The site considered here, on a STAS domain-containing protein from Acidiphilium, poses a problem of mixed chemistry. Its largely helical surface interleaves leucines and aromatic rings with glutamines, serines and a few charges, so a partner must bury nonpolar area without stranding polar groups.

The target sequence is: MSTTTDTTEQLMLDPILDLKAASPLAQALLARRGGDLRIDAGAVERLGGQCLQVLLSARATWEADGHAFRIGPMSDQMVASLDLFGVGPAAFQFQEDISA

The starting design, an 81-residue helical minibinder, is: QEFDFFELLLDPDLKDLMEEVNAEAFKFVRSSKKKISKKKLSKILILVLKVVVEAFKNGDNDVEDIIEKVKKAIKEFLEKN

The two are predicted to dock like this:
């Protein structure tokens, strides 16, 4: 365990991720581009398609950059919303290491 | 880079274009007689995004033209499963 340091950025998602939240979400993500990112979706009550498009594009962008993009924890509403769009847990590397 | 358009998401013209195209794309999908699985919905979301961003990067701001490209892309996707 040689690292003490990989600075992982964090971002807490707003409870309401509707159409009006899409630009602020993209801005918050862009501000954190350049390193690994962990996103806290534990407070999410609603996820609209446009905000999902932003999250999916960010995931692809971080992967192309060679950085981790992970969402966890997720609220029940977040999980249910992703399921409606056919997005499984592996899409955002949720629960990568939760057994204990 | 396929999804290296992130700075463009701050462009208010792209935001407005995405809103309009998304609304028409969902209407088009909903009017389809084919049952659309949940997995296909997320792929359609990404497909719409790719078509709009590519058009926008190439200077095409014609909303009606982009909507037709999106509908064509969705049709082709659904025909191939």
């Amino acid at each position: 365990m040689s690292t003490t340091t990989d600075t992982t950025e964090q971002l807490m998602l707003d409870p309401i991720l509707d159409l009006k939240a899409a630009s602020p979400l993209a801005q918050a993500l862009l501000a954190r581009r350049g390193g690994d990112l962990r996103i806290d979706a534990g407070a999410v009550e609603r996820l609209g398609g446009q905000c999902l498009q932003v999250l999916l594009s960010a995931r692809a962008t971080w992967e192309a950059d060679g950085h981790a993009f992970r969402i966890g924890p997720m609220s029940d509403q977040m999980v249910a919303s992703l399921d409606l769009f056919g997005v499984g847990p592996a899409a955002f590397q949720f629960q990568e290491d939760i057994s204990a | 880079q396929e999804f290296d358009f992130f700075e463009l998401l701050l462009d208010p013209d792209l935001k407005d274009l995405m809103e309009e195209v998304n609304a028409e794309a969902f209407k088009f999908v909903r009017s389809s007689k084919k049952k659309i699985s949940k997995k296909k919905l997320s792929k359609i979301l990404i497909l719409v995004l790719k078509v709009v961003v590519e058009a926008f990067k190439n200077g095409d701001n014609d909303v009606e033209d982009i909507i037709e490209k999106v509908k064509k892309a969705i049709k082709e996707f659904l025909e191939k499963n």

Nothing here is measured in a laboratory, and every structure and outcome is a computed prediction. Each candidate carries two swaps and is compared with the parent sequence, the best design up to that point. The starting design itself cannot be placed on the target with confidence.

The first candidate carries Phe6Glu and Lys38Gln, and of the two designs the parent sequence is predicted to bind better. The swaps replace a ring with a carboxylate in helix 1 and remove a positive charge from helix 3. Neither design has a reliable pose, so contacts cannot explain the difference.

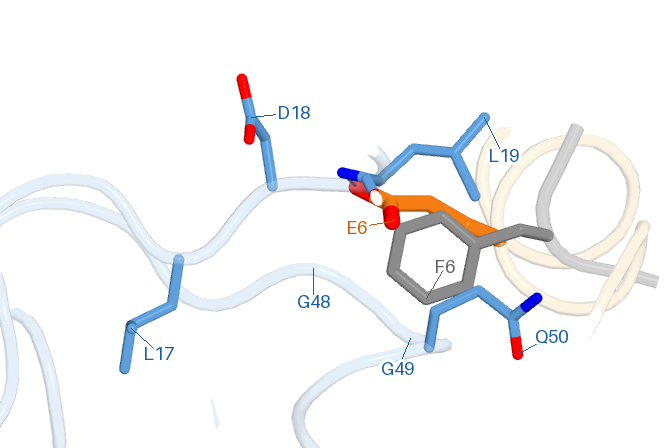
Phe6Glu near target Leu17, Leu19 and Gln50, with the old binder laid onto the new pose, the old side chain gray, the new one orange and target residues blue. Each close-up shows one of several predicted models, with close polar atoms joined by dashes; the text follows the consensus of the predictions, so the two can differ.

With Lys15Met and Leu41Ile, the binder is predicted to outperform the parent sequence by a wide margin. A defined pose emerges, in which Met15 of helix 2 lies against target Ala22 and Gln50 and hydrogen-bonds to the latter through its backbone, while Ile41 of helix 3 meets target Phe85. Methionine is plausibly easier to bury than charged lysine, though the two swaps cannot be credited separately. Both are carried forward.

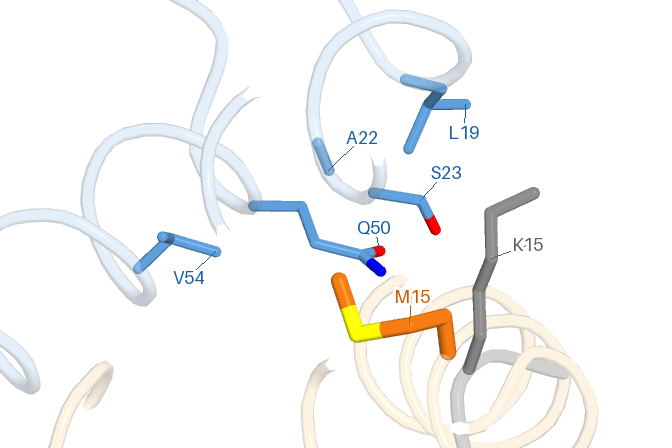
Lys15Met beside target Leu19, Ala22, Ser23 and Gln50.

With Phe3Ile and Leu45Arg, the modelled hold on the target loosens sharply, and the pose becomes uncertain. Phe3, in a loop, only grazes target Arg33 and Thr61 in the parent sequence, whereas Leu45 of helix 3 rests against target Leu52, Gln53 and Phe85. A long, charged side chain in that largely nonpolar setting is the likelier cause.

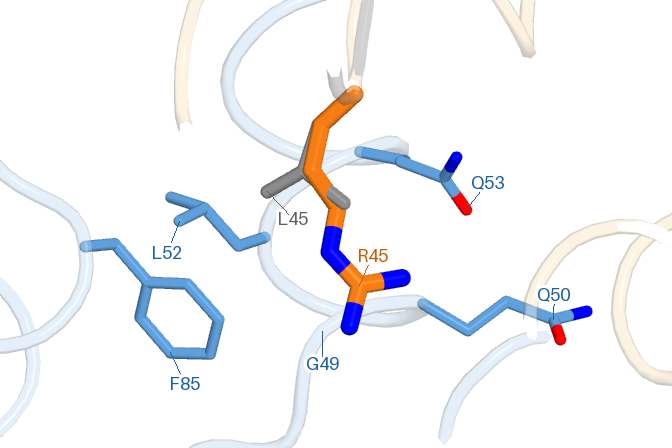
Leu45Arg near target Leu52, Gln53 and Phe85, with the variant laid onto the earlier design's pose.

For Glu19Phe with Leu45Ile, the computation gives much weaker binding. In helix 2, Phe19 still touches target Leu19 but lacks the backbone hydrogen bond that Glu19 makes to target Gln50. Ile45 keeps target Gln53 and Phe85 while losing Leu52, and binder Leu10 parts from target Ala26. Either a bulky ring or branching close to the backbone could disturb the fit.

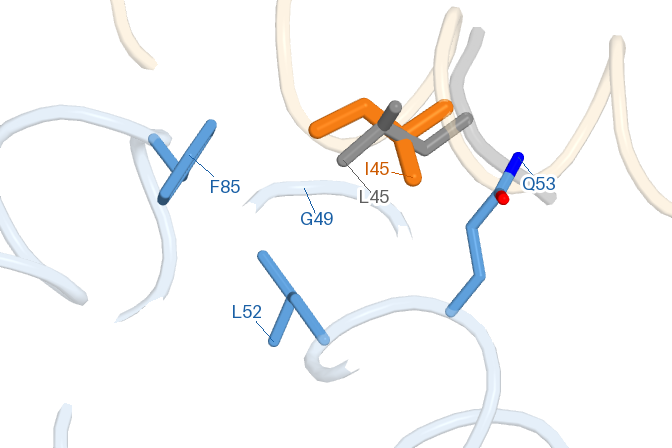
Leu45Ile beside target Leu52, Gln53 and Phe85.

Leu9Pro and Ile46Val together are expected to be strongly detrimental, leaving no dependable pose. Leu9 has only glancing contact with target Ala26, Val54 and Ser57, but proline lacks the amide hydrogen that a helix needs and may distort helix 1. Valine also shortens the helix 3 side chain that reaches target Leu56.

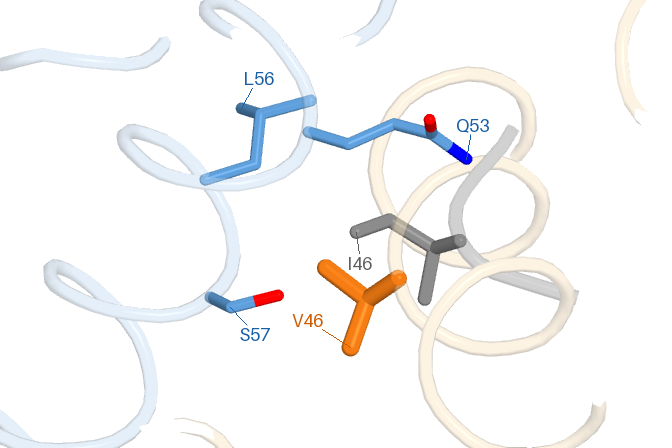
Ile46Val beside target Gln53, Leu56 and Ser57.

Between the candidate with Ile41Val and Leu45Glu and the parent sequence, the prediction favors the parent. The smaller Val41 loses target Phe85, and Glu45 abandons target Leu52, Gln53 and Phe85 for hydrogen bonds with the Gly49 backbone and Gln50. The pose shifts, with binder Met15 exchanging target Ala22 for Ser23 and other contacts rearranging in helices 1 and 2. The new polar bonds apparently do not repay the lost nonpolar packing.

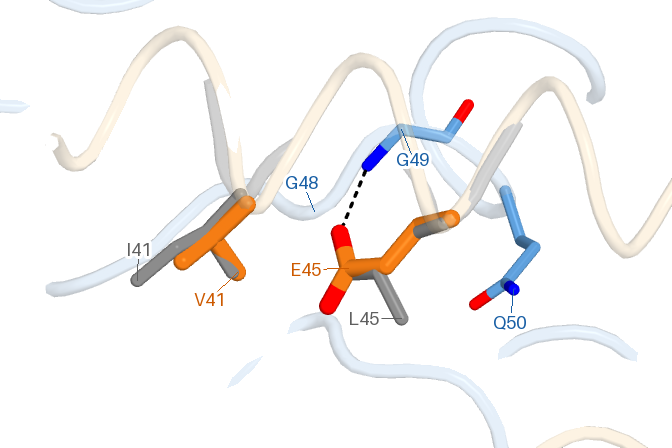
Leu45Glu and Ile41Val with target Gly48, Gly49 and Gln50, the old binder laid onto the new pose.

Carrying Leu10Ala and Ile46Met, the next candidate surpasses the parent sequence in predicted binding. Ala10 gives up target Ala26 and Leu30 but keeps Gln27, and Met46 retains target Leu56. Binder Phe6 now reaches target Trp62 and Met15 adds target Ser23, although Leu45 loses target Leu52, a contact that thus seems dispensable. A smaller residue at 10 and a more flexible one at 46 may let the helices settle better. Both swaps are kept.

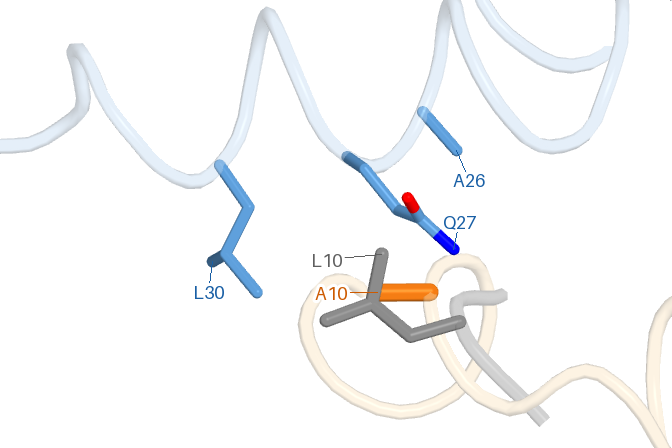
Leu10Ala beside target Ala26, Gln27 and Leu30.

With Met18Leu and Val21Ile, both in helix 2, the computed grip tightens. Leu18 lies against target Gln50 and Gln53 just as methionine does, and position 21 has no lasting target contact in either form. The contacts leave the gain unexplained, though firmer packing within the binder is possible. This candidate becomes the parent sequence.

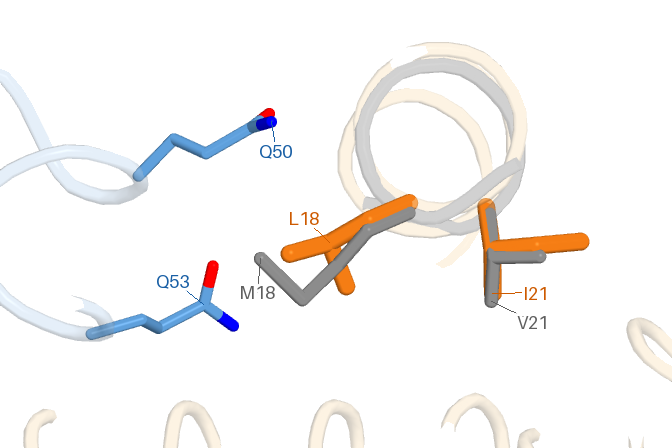
Met18Leu and Val21Ile with target Gln50 and Gln53.

The computed result for Glu19Ala with Lys39Arg is essentially unaltered binding. Ala19 preserves both the contact with target Leu19 and the backbone hydrogen bond to target Gln50, which suggests that the carboxylate is unnecessary. Position 39 of helix 3 merely brushes target Gly86 with either basic residue. Neither swap is retained.

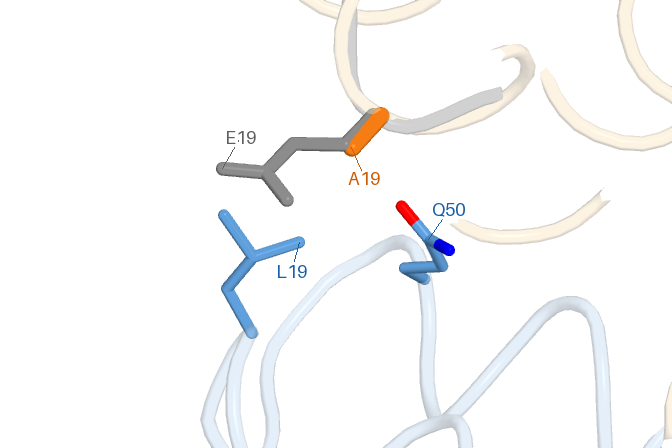
Glu19Ala beside target Leu19 and Gln50.

Glu19Ala, now paired with Leu47Ile, is likely to be neutral for binding. Alanine again maintains both interactions of position 19, and position 47 of helix 3 does not steadily engage the target before or after. The parent sequence stands.

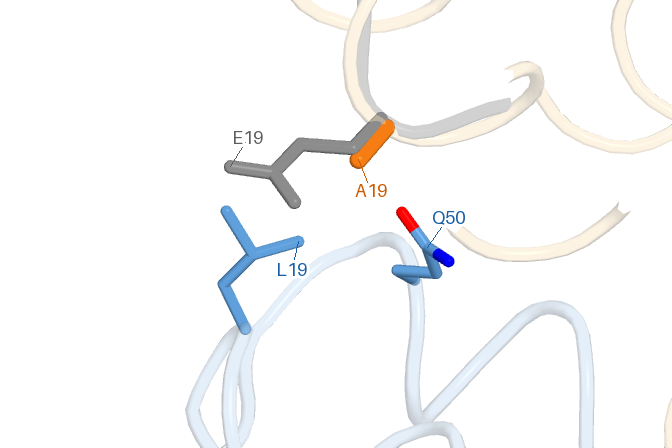
Glu19Ala in this second pairing, with target Leu19 and Gln50.

Between the candidate with Ser42Ala and Glu64Lys and the parent sequence, the prediction finds little to choose. Position 42 of helix 3 hydrogen-bonds to target Phe85 from backbone to backbone, which alanine does as well as serine. The charge reversal in helix 4 involves no steady target contact. New packing of binder Lys38 against target Leu84 and Met46 against target Ser57 brings no evident benefit, and the swaps are set aside.

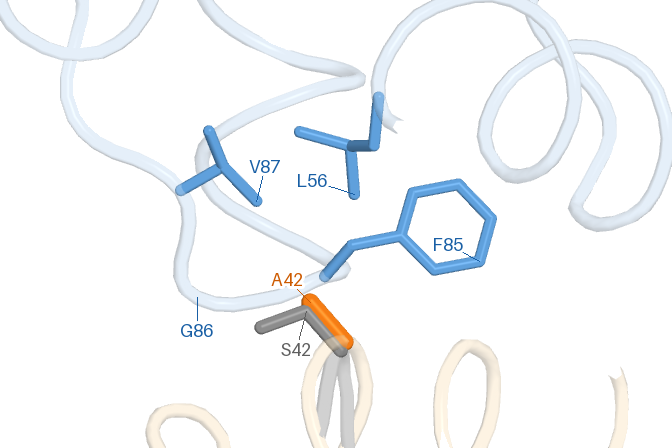
Ser42Ala near target Leu56, Phe85, Gly86 and Val87.

Bearing Phe6Leu and Leu9His, the binder is predicted to fall far short of the parent sequence. Phe6 sits among target Leu29, Leu30, Ser57, Ala58, Thr61 and Trp62. Leucine keeps these neighbors except Ser57 and adds Ala26, but may fill the hollow less well than a flat ring. The more polar His9 loses a faint contact with target Val54. Farther away, binder Asn22 loses its hydrogen bond to target Gln50, and Met46 leaves target Gln53. Either swap could be responsible.

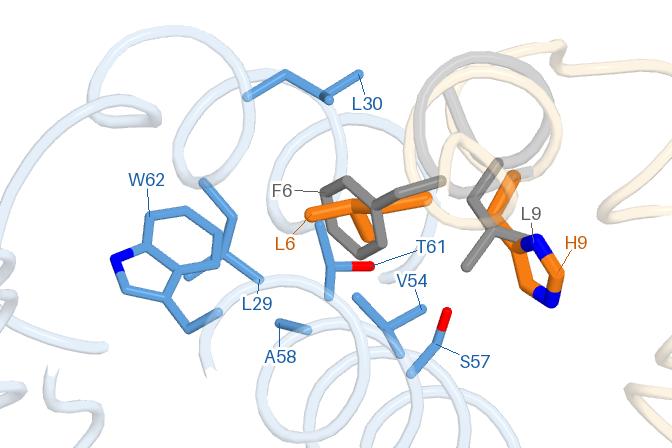
Phe6Leu and Leu9His among target Leu29, Leu30, Val54, Thr61 and Trp62.

With Phe5Leu and Leu9Met, both in helix 1, the predicted hold loosens. Position 5 only skims target Ser57 in both designs, while Met9 packs more definitely against target Val54 and binder Ala10 gains target Leu30. These added contacts do not account for a loss, whose cause may lie within the binder.

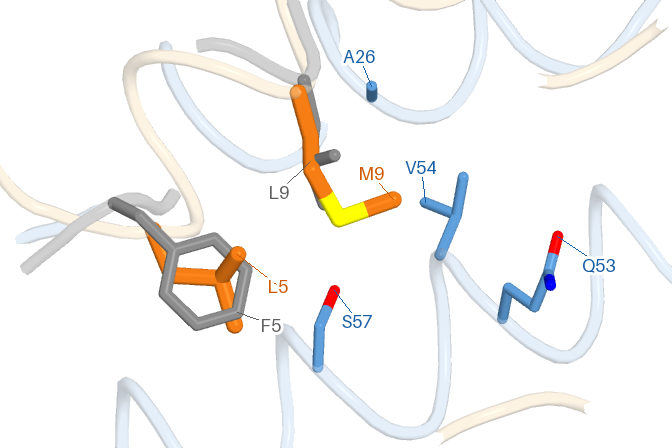
Leu9Met and Phe5Leu near target Ala26, Val54 and Ser57.

Ala10Phe with Leu18Tyr gives much weaker computed binding and no trustworthy pose. In the parent sequence, Ala10 lies against target Gln27, and Leu18 against target Gln50 and Gln53. Large rings at these close approaches probably crowd the interface, consistent with the earlier gain when position 10 shrinks, although neither is tested alone.

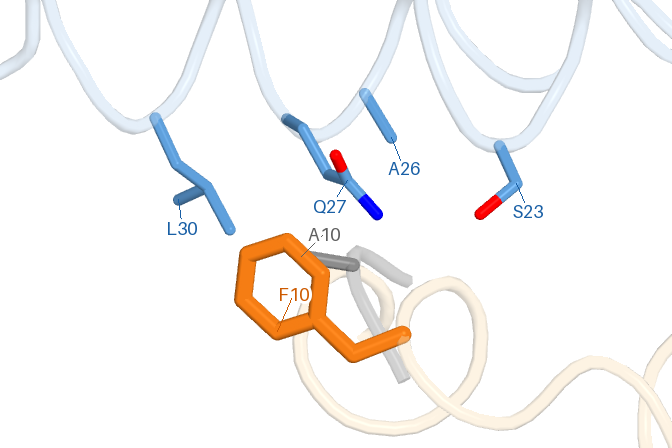
Ala10Phe beside target Ser23, Ala26, Gln27 and Leu30.

Asp4Gln and Glu7Asn are expected to be neutral as a pair. Loop residue 4 loses its salt bridge to target Arg33, but Asn7 of helix 1 hydrogen-bonds to that arginine while keeping target Leu30. Binder Phe3 and Met46 also gain target Thr61 and Ser57, respectively. The salt bridge therefore seems replaceable, and the parent sequence is retained.

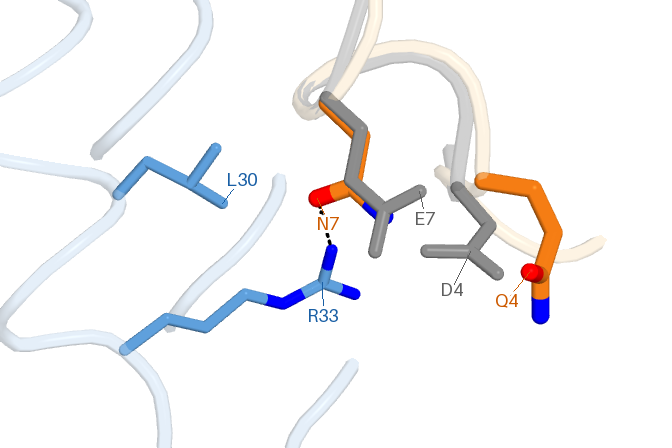
Glu7Asn and Asp4Gln with target Leu30 and Arg33.

Of the candidate with Leu18Ser and Ser42Ile and the parent sequence, the parent is by far the better predicted binder. The short Ser18 scarcely reaches target Gln50 and Gln53. Ile42 packs against target Leu52, Leu56 and Val87, but its backbone bond to Phe85 is gone. Binder Ile41 also loses target Phe85, and Asn22 its bond to target Gln50, despite new contacts from Ala10 to target Ser23, Ala26 and Gln27. Added bulk at 42 may pry helix 3 away while serine leaves a gap at 18.

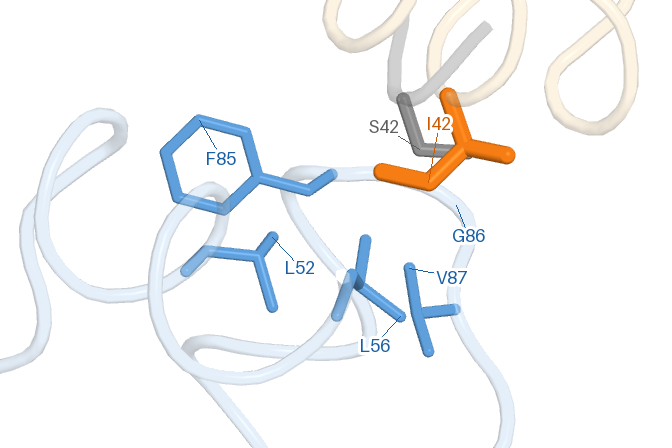
Ser42Ile among target Leu52, Leu56, Phe85 and Val87.

With Glu19Asp and Leu45Phe, the binder is predicted to underperform the parent sequence. Phe45 keeps the interactions of leucine with target Gln53 and Phe85 and adds Gly49. Asp19 still touches target Leu19, but both it and binder Asn22 lose their hydrogen bonds to target Gln50. Aspartate's poor helix propensity or the larger ring could have displaced helix 2.

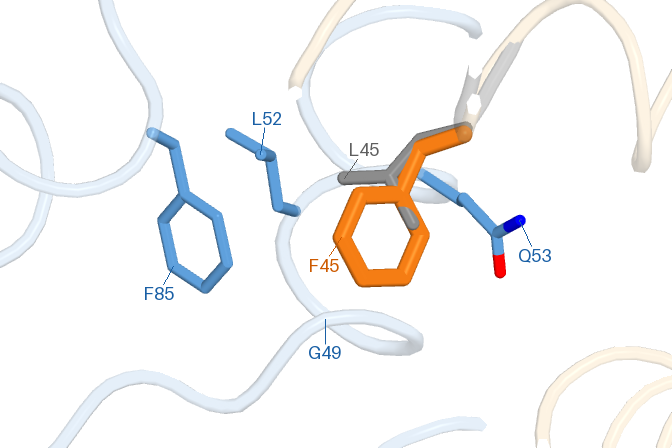
Leu45Phe beside target Gly49, Leu52, Gln53 and Phe85.

The best design overall carries Leu10Ala, Lys15Met, Met18Leu, Val21Ile, Leu41Ile and Ile46Met, and has a confidently modelled interface with far better predicted binding than the start.

Its sequence is: QEFDFFELLADPDLMDLLEEINAEAFKFVRSSKKKISKKKISKILMLVLKVVVEAFKNGDNDVEDIIEKVKKAIKEFLEKN

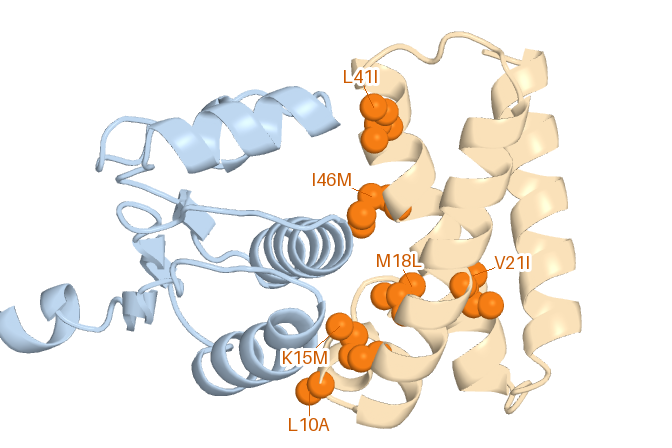
The final complex, with the target pale blue, the binder pale orange and side chains that differ from the start as orange spheres.

For this target, the predictions favor nonpolar packing from three helices around a few hydrogen bonds, with the caution that all swaps come in pairs. Helix 1 does best with phenylalanine at 6, in the hollow by target Leu29, Leu30 and Trp62, leucine at 9 and a small residue at 10. Helix 2 favors Met15 and Leu18, accepts glutamate or alanine at 19, and uses Asn22 to hydrogen-bond with target Gln50 and Gln53, which is also contacted by binder Leu49. Helix 3 favors Ile41 and Leu45 against target Phe85, serine or alanine at 42 to preserve the backbone bond there, and Met46 against target Leu56. Salt bridges join binder Asp4 to target Arg33 and binder Lys38 to target Asp83, though the first appears replaceable.

The predictions argue against charge at 45, proline in helix 1, large rings at 10, 18 or 19, a very short side chain at 18 and bulk at 42. They also disfavor swaps that gain local contacts while breaking the hydrogen bonds to target Gln50.